Mutations in a minibinder against a DUF5615 domain-containing protein

The target is a DUF5615 domain-containing protein from the Patescibacteria group.

Target sequence: MVRKFHKHKLLLDEGVPVRSYFPILNSRFDVKHIVQDFKQVSLSDRQVHRFAAKHNRIVVTLNIKDFKSLSPTNKNTGVIGVSANLPNEQVDKKLTALLNKSSKKQLLGKLTVISGESQK

Starting binder sequence: SSAELRRLRRNVRAFERYMRYERRRYGRFSAAQLRFYADYLRRTRAKFPDYFRGEYAPLLGQLEALLQQVAAADRFAEYDDYDYRRRRRRQ

Computed backbone of the complex, before any changes:
């Protein structure tokens, strides 16, 4: 487990399953969950976005539509939208692949979507 | 409060979907995820006690009832794990 230097630091929104469902992602990146690790519940999408920026983390969320307008408002964080229709194993693989090939500059201030064809 | 209610409703629906998916795919729930749902419920009740008296109460009650049913199944799964201890008796 490498604790000092991670290419990306993530914040899983409260609707996303706990870190243990994403073992590949969690082994390669600094992954925290807003409830599990920071004990924050029922924050608004704006509050989650601000929290992630304050902690230098990229938001991972199921709530793509509400974060679409928020993502460009703060360049100290980014937003990755994932579909609830994808199995957790596929989210683990697709999210890890995205983060492996993406720089922080490509993700910050933007919304990036990992979905099946029915989730845009 | 209506924005908060919509967000809570969305989260509870997502949790129910995940619980249904996990049961179908793996036949059981992760202990870590069950503890997360219980912790989420406890923290939400503590942060927003008015939620349990109003529009939020049915949603939080549904989650609580589901957690009680899953916790009972989880105890049964623990007994199934005793089989690997029984293998030591055969040696």
């Amino acid at each position: 487990m490498v604790r000092k230097f991670h290419k990306h630091k993530l914040l899983l929104d409260e609707g996303v399953p706990v870190r243990s469902y994403f073992p590949i992602l969690n082994s390669r990146f600094d992954v925290k969950h807003i409830v599990q690790d920071f004990k924050q519940v029922s924050l608004s999408d704006r509050q989650v976005h601000r929290f992630a920026a304050k902690h230098n983390r990229i938001v991972v969320t199921l709530n793509i539509k509400d974060f679409k307008s928020l993502s460009p408002t703060n360049k100290n964080t980014g937003v990755i939208g994932v579909s609830a229709n994808l199995p957790n194993e596929q989210v683990d693989k697709k999210l890890t692949a995205l983060l492996n090939k993406s720089s922080k500059k490509q993700l910050l201030g933007k919304l990036t979507v990992i979905s099946g064809e029915s989730q845009k | 409060s209506s924005a908060e209610l919509r967000r809570l409703r969305r989260n509870v629906r997502a949790f129910e979907r995940y619980m249904r998916y996990e049961r179908r795919r793996y036949g059981r729930f992760s202990a870590a995820q069950l503890r997360f749902y219980a912790d989420y419920l406890r923290r939400t009740r503590a942060k927003f006690p008015d939620y349990f008296r109003g529009e939020y109460a049915p949603l939080l009650g549904q989650l609580e009832a589901l957690l009680q049913q899953v916790a009972a199944a989880d105890r049964f799964a623990e007994y199934d794990d005793y089989d690997y201890r029984r293998r030591r008796r055969r040696q």

All structures and outcomes here are computed predictions, not laboratory measurements.

Trial 1 makes A14N and F36W in the binder. A14 grazes target G15 and L62, while F36 packs against target V18, H33 and V35. The pair is predicted to diminish binding sharply, and no reliable pose emerges. Tryptophan may be too bulky for this patch, though its effect is not isolated.

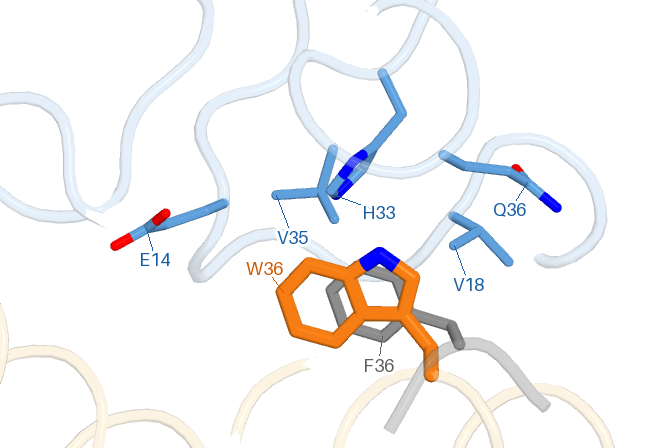
F36W near target V18, H33 and V35, with the old side chain gray, the new one orange and target residues blue. Throughout, dashed lines are the polar contacts of just the one model drawn; the text counts only contacts that most of the models share.

Trial 2 combines R7K and N11H. R7 forms a salt bridge with target E14 and a hydrogen bond to the target L43 backbone; N11 hydrogen-bonds to target E14. By the model, the variant is far less likely to bind and has no dependable placement. Disturbing both partners of that carboxylate may be responsible.

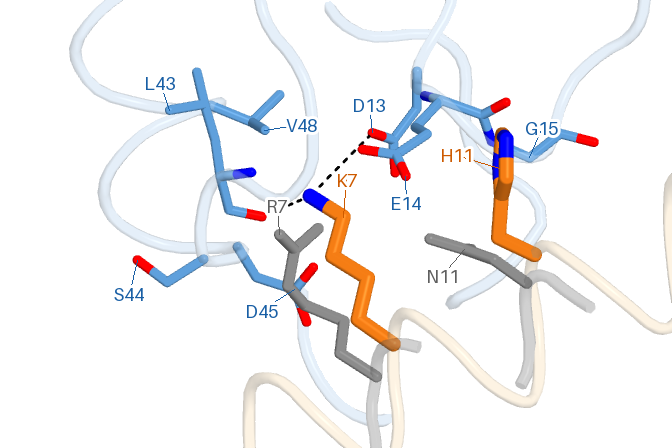
R7K and N11H near target E14, L43 and D45.

Trial 3 introduces Y21V and A32G. Binder Y21 rests on target P87, and A32 brushes target V18 and S20. Predicted binding falls steeply, leaving the pose uncertain. Valine offers the proline less surface, and glycine may loosen the binder's second helix.

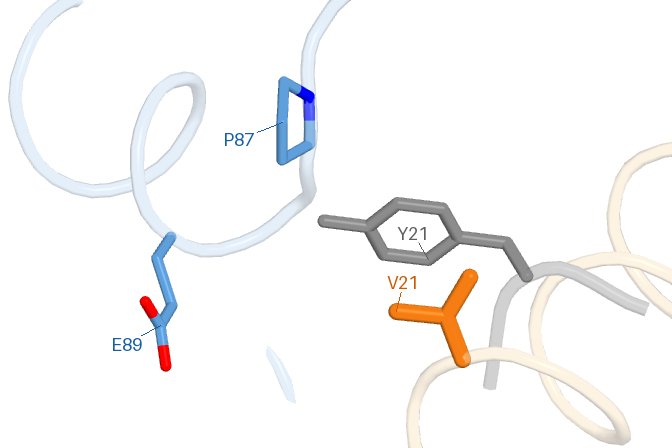
Y21V near target P87 and E89.

Trial 4 makes R7K, F15Y, Y21F and A32N. Binder R7, Y21 and A32 have the contacts just described, and F15 lies against target G15. The set is predicted to diminish binding. Without a trustworthy pose, contacts cannot explain the loss.

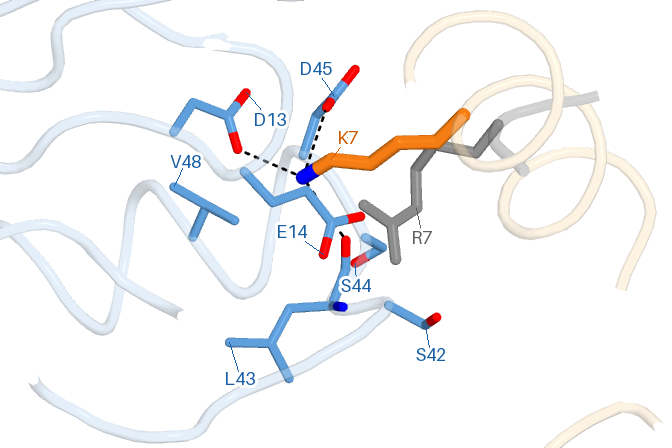
R7K near target E14, L43 and D45.

Trial 5 tests V12I, Y21R, R35E and R43Q. V12 and R35 have no lasting target contact, binder Y21 meets target P87, and R43 lies on target V41 and the like-charged K39. Predicted binding is essentially unchanged, so the starting design stays. R21 hydrogen-bonds to the backbone of target A84 and L86, perhaps replacing the lost ring packing. Q43 retains target V41 and removes the repulsion, without net benefit.

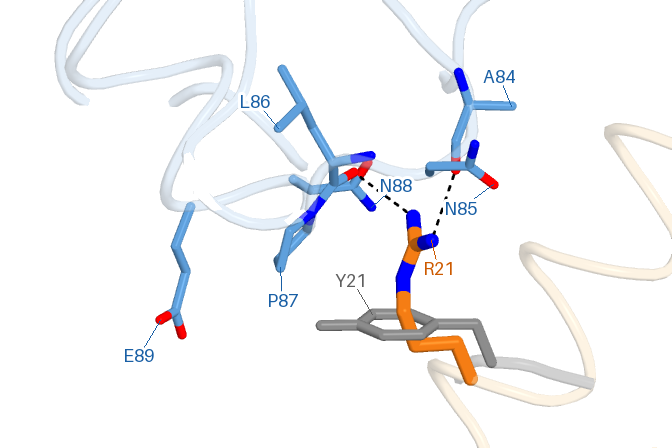
Y21R near target A84, L86 and P87.

Trial 6 combines N11D, R17T and Y18F. N11 bonds to target E14, R17 skims target A84 and N85, and Y18 packs against target P17. The model makes this variant much less likely to bind and cannot place it reliably. Aspartate beside target E14 would bring negative charges together, a plausible cause.

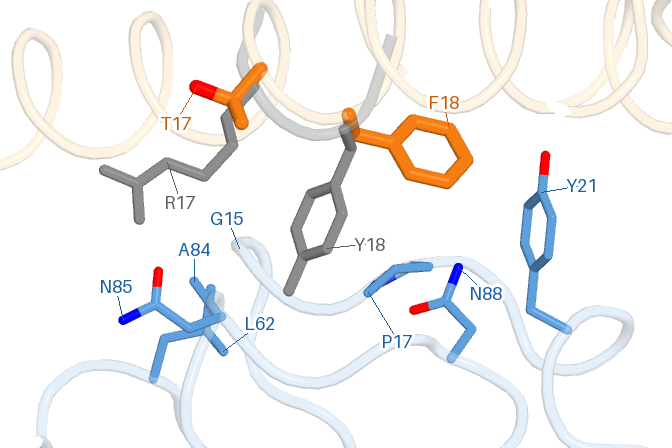
Y18F and R17T, overlaid on the earlier pose, near target P17, A84 and N85.

Trial 7 makes F15Q and A32E, replacing the ring on target G15 and the alanine near target V18 and S20. The pair is predicted to boost binding and becomes the best design so far. Q15 hydrogen-bonds to the backbone of target E14, G15 and V16, and E32 to target Q36. An amide probably suits this exposed loop backbone better than a ring that cannot make such bonds. The gain comes despite R7 losing its salt bridge to target E14, which now accepts a hydrogen bond from Y40.

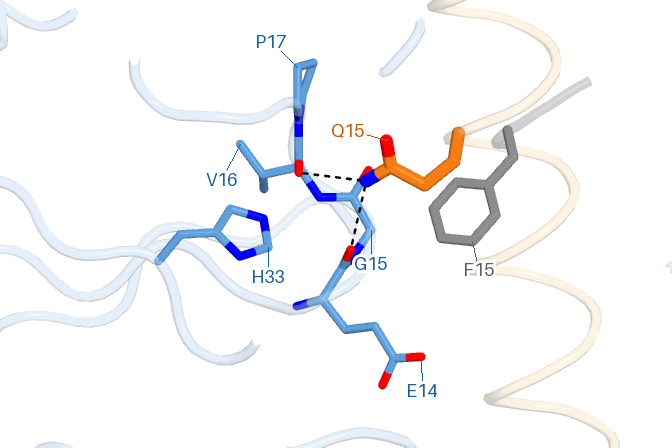
F15Q near target E14, G15 and V16.

Trial 8 introduces L8N, E22T, Y26R and F29V. L8 grazes target E14 and S42, and F29 grazes target Y21. E22 packs on target Y21 and bonds to target N88, while Y26 bonds to target E89. The result is less likely to bind, by the model. N8 gains a hydrogen bond to target S42, but T22 hardly reaches target Y21, and R26 and V29 make no lasting contact. Together these losses probably outweigh the new bond.

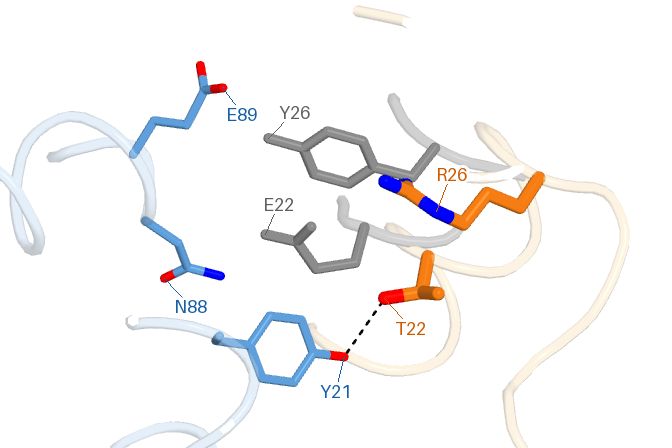
E22T and Y26R near target Y21, N88 and E89.

Trial 9 tests R23L, Y51K and P58E, at positions with no persistent target contact. Predicted binding holds level, and none is kept. The replacements also stay off the target, which probably explains their neutrality.

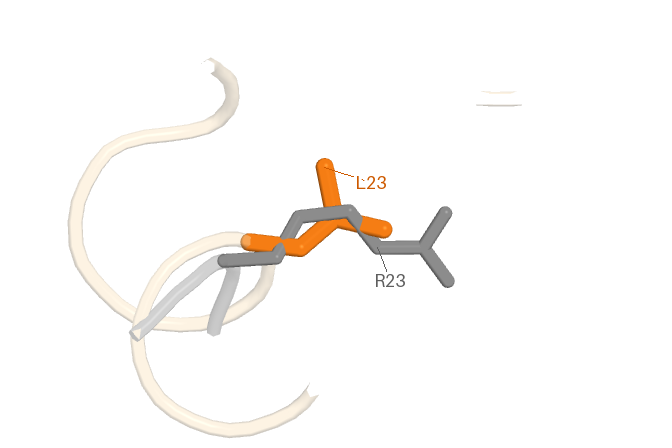
R23L, with no target residue close enough to draw.

Trial 10 combines Y18I, E32T and R43Y. Y18 packs against target P17, L62 and N88, E32 bonds to target Q36, and R43 lies on target K39 and V41. The variant is about as likely to bind, by the model, and is not kept. I18 retains only target P17, and T32 loses the bond. Added packing of Y43 on target V35 and a salt bridge from R10 to target D45 may compensate.

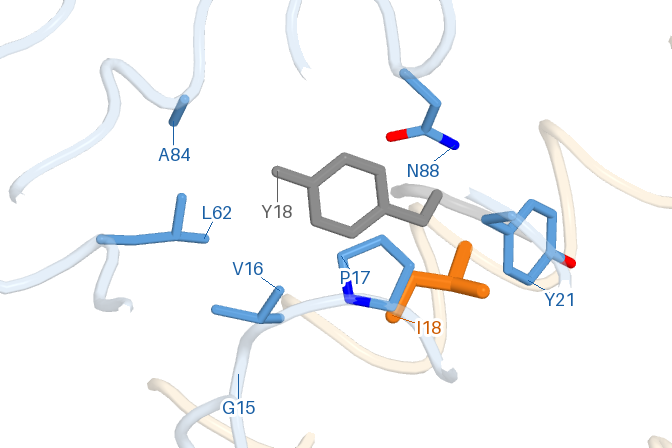
Y18I near target P17, L62 and N88.

Trial 11 makes N11R, Y21L, R25Y and F36H. N11 lies on target E14 and G15, binder Y21 grazes target P87, R25 pairs with target E89, and F36 covers target V18, H33, V35 and Q36. These mutations are predicted to diminish binding greatly, and no credible pose remains. Crowding at position 11, the lost salt bridge and a more polar ring against the valines could each contribute.

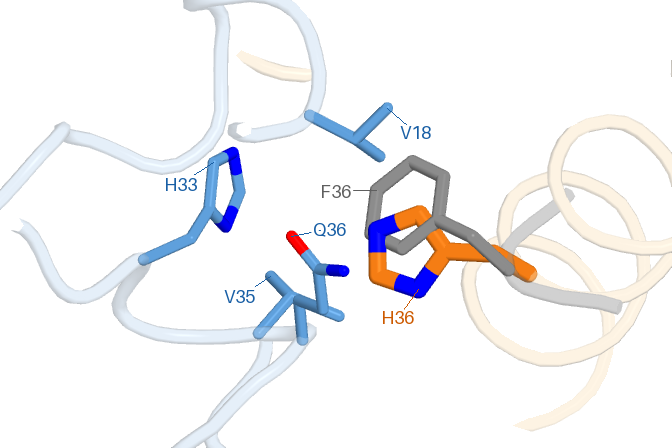
F36H, overlaid on the earlier pose, near target V18, H33, V35 and Q36.

Trial 12 introduces A14N, L41F, K47R and Y51K. A14 brushes target G15 and L62, K47 bonds to the backbone of target V41 and S42, and L41 and Y51 lack steady contacts. The variant is more likely to bind, by the model, and all four mutations carry forward. N14 fills out the contact with target G15 and L62, R47 packs on target V41 and S42, and F41 and K51 remain off the target. Closer packing may explain the gain. The tolerance of A14N here points toward F36W as the problem in trial 1, although the backgrounds differ.

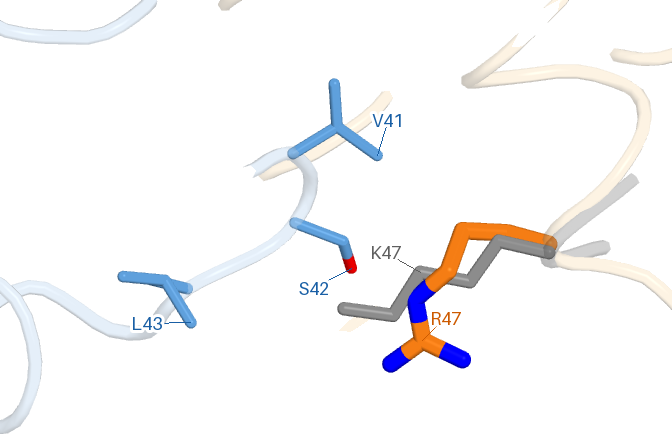
K47R near target V41, S42 and L43.

Trial 13 tests R7Y, N14G and R25K. R7 bonds to the target L43 backbone, N14 packs on target G15 and L62, and R25 pairs with target E89. A large drop in binding is predicted, with no settled pose. Tyrosine removes a positive charge near target D13 and D45, and glycine gives up packing and helix stability; either could matter.

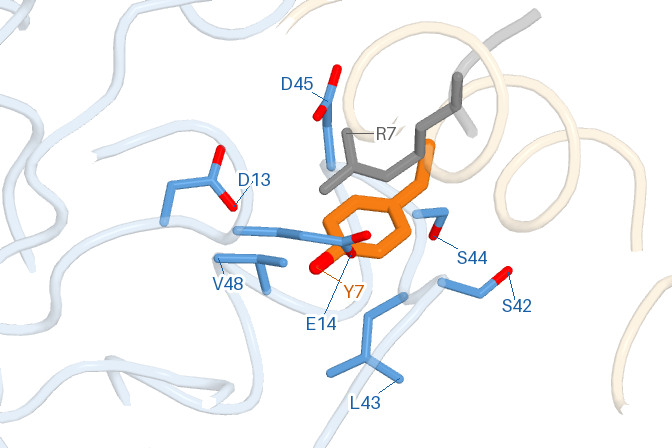
R7Y, overlaid on the earlier pose, near target D13, L43 and D45.

Trial 14 combines Q15I and R25A. Q15 bonds to the backbone of target E14 and V16, and R25 forms its salt bridge with target E89. By the model, binding becomes far less likely. Neither replacement holds a target contact, probably because nonpolar side chains cannot supply these interactions.

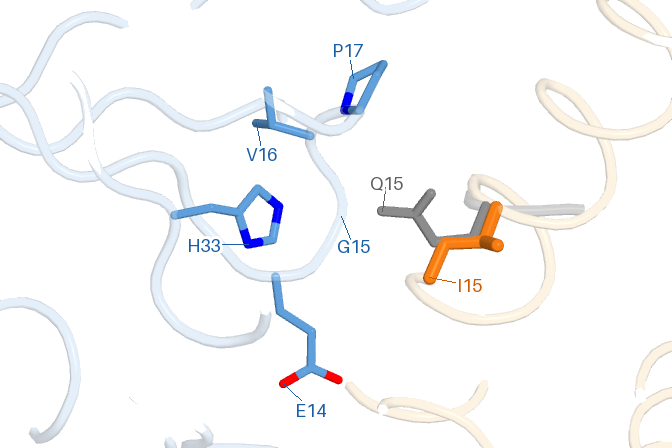
Q15I near target E14, G15 and V16.

Trial 15 makes R7K, Y26R and R43L. R7 bonds to the target L43 backbone, Y26 bonds to target E89, and R43 sits against target K39 and V41. The combination is predicted to boost binding and becomes the best design so far. K7 keeps the backbone bond and adds a salt bridge to target D45. Binder L43 preserves the packing without repelling target K39, while R26 makes no lasting contact. Better charge matching is a plausible reason, but R7K and Y26R both appeared in poorer variants, and removing R43 brought no net gain earlier, so context seems to matter.

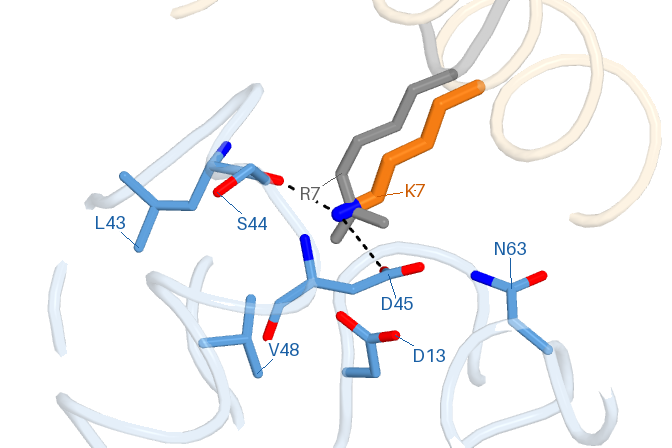
R7K near target D13, L43 and D45.

Trial 16 introduces N11S and R87Y. N11 packs on target E14 and G15, and R87 has no steady target contact. By the model, the variant is more likely to bind, and both mutations are kept. S11 still touches target E14, Y87 stays off the target, and binder E4 gains hydrogen bonds to target S42 and Q47. A small neutral residue may let the first helix seat better, consistent with the poor predictions for variants carrying histidine, aspartate or arginine at position 11.

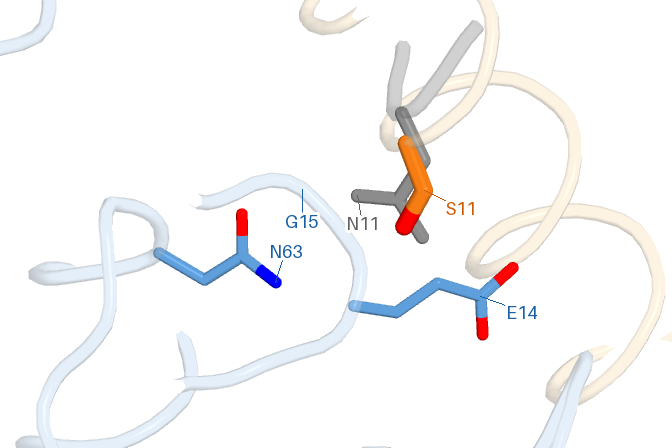
N11S near target E14, G15 and N63.

Trial 17 tests E4L, D39E and L59Y. E4 bonds to target S42 and Q47, D39 pairs with target K39, and L59 has no lasting contact. The set is predicted to diminish binding severely. E39 keeps the salt bridge and Y59 stays off the target, while L4 merely packs on target S44. The lost polar contacts at position 4 are a likely cause.

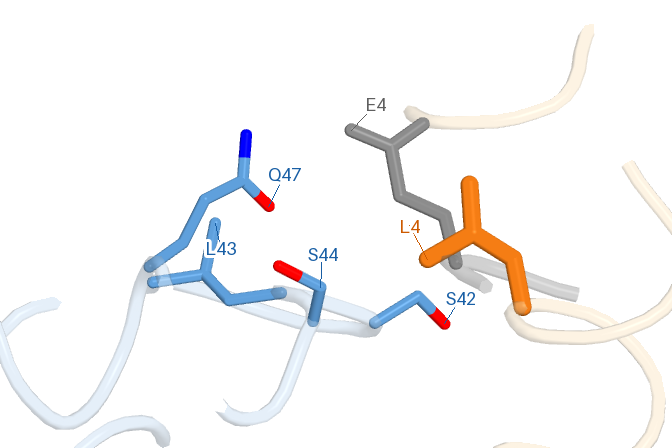
E4L near target S42, S44 and Q47.

Trial 18 combines E4L, T44V and A57P. E4 has the same bonds, T44 grazes target V41, and A57 lacks steady contacts. This variant is less likely to bind, by the model. V44 packs on target V41 and P57 stays off the target, but L4 again trades hydrogen bonds for contact with target S44. The repeated decline implicates E4L, although it is never tested alone.

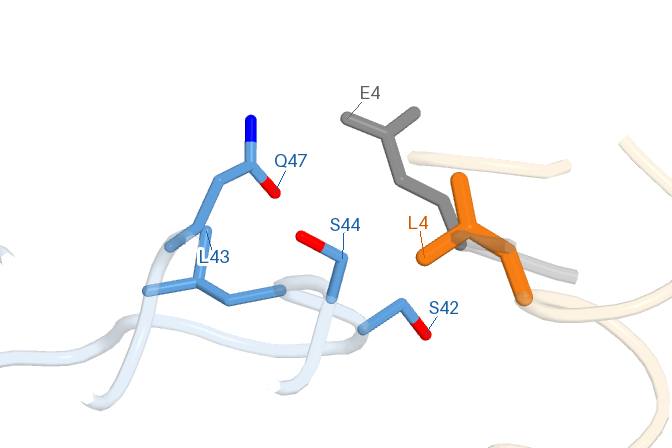
E4L beside target S42, L43, S44 and Q47.

Trial 19 makes E32Q and Q33G. E32 packs on target V18 and bonds to target S20 and Q36, while Q33 packs on and bonds to target Y21. The pair is predicted to diminish binding. Q32 preserves the hydrogen bonds, whereas G33 loses target Y21 and only brushes target V18, making the glycine the likelier cause.

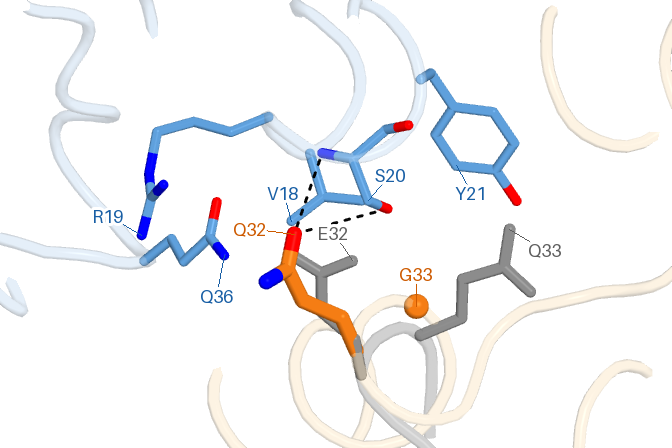
E32Q and Q33G near target V18, S20, Y21 and Q36.

The overall best is the design from trial 16, carrying R7K, N11S, A14N, F15Q, Y26R, A32E, L41F, R43L, K47R, Y51K and R87Y. It is far more likely to bind than the starting design, by the model, and its interface is predicted with confidence.

Final binder sequence: SSAELRKLRRSVRNQERYMRYERRRRGRFSAEQLRFYADYFRLTRARFPDKFRGEYAPLLGQLEALLQQVAAADRFAEYDDYDYRRYRRRQ

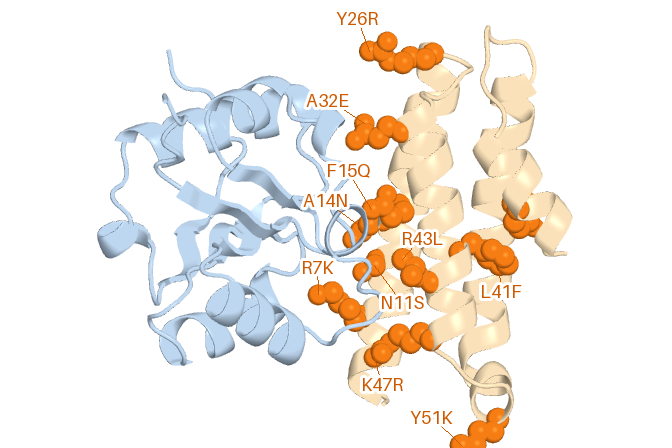
The final complex, with the target pale blue, the binder pale orange and side chains that differ from the start as orange spheres.

On the binder's first helix, the predictions favor polar side chains matched to the target's loops: E4 for target S42 and Q47, K7 for target D13 and D45, and R10 for target N63 and D66. They favor a small neutral residue at position 11, N14 against target G15 and L62, and Q15 to hydrogen-bond with the backbone of target E14 through V16. Y18 covers target P17, although isoleucine appears tolerable, and E22 rests on target Y21.

On the second helix, they favor hydrogen-bonding residues at 32 and 33 for target S20, Y21 and Q36, phenylalanine at 36 on target V18, H33 and V35, an acid at 39 for target K39, and Y40 for target E14. Uncharged packing at 43 and a long basic residue at 47 suit the target stretch from K39 to S42.

The predictions disfavor variants with nonpolar residues at 4 or 15, bulky or charged residues at 11, other rings at 36, or glycine at helical contact positions. Every variant replacing R25 also fares poorly, although it is not among the final contacts. Because all mutations are tested in groups, these single-position preferences remain inferences.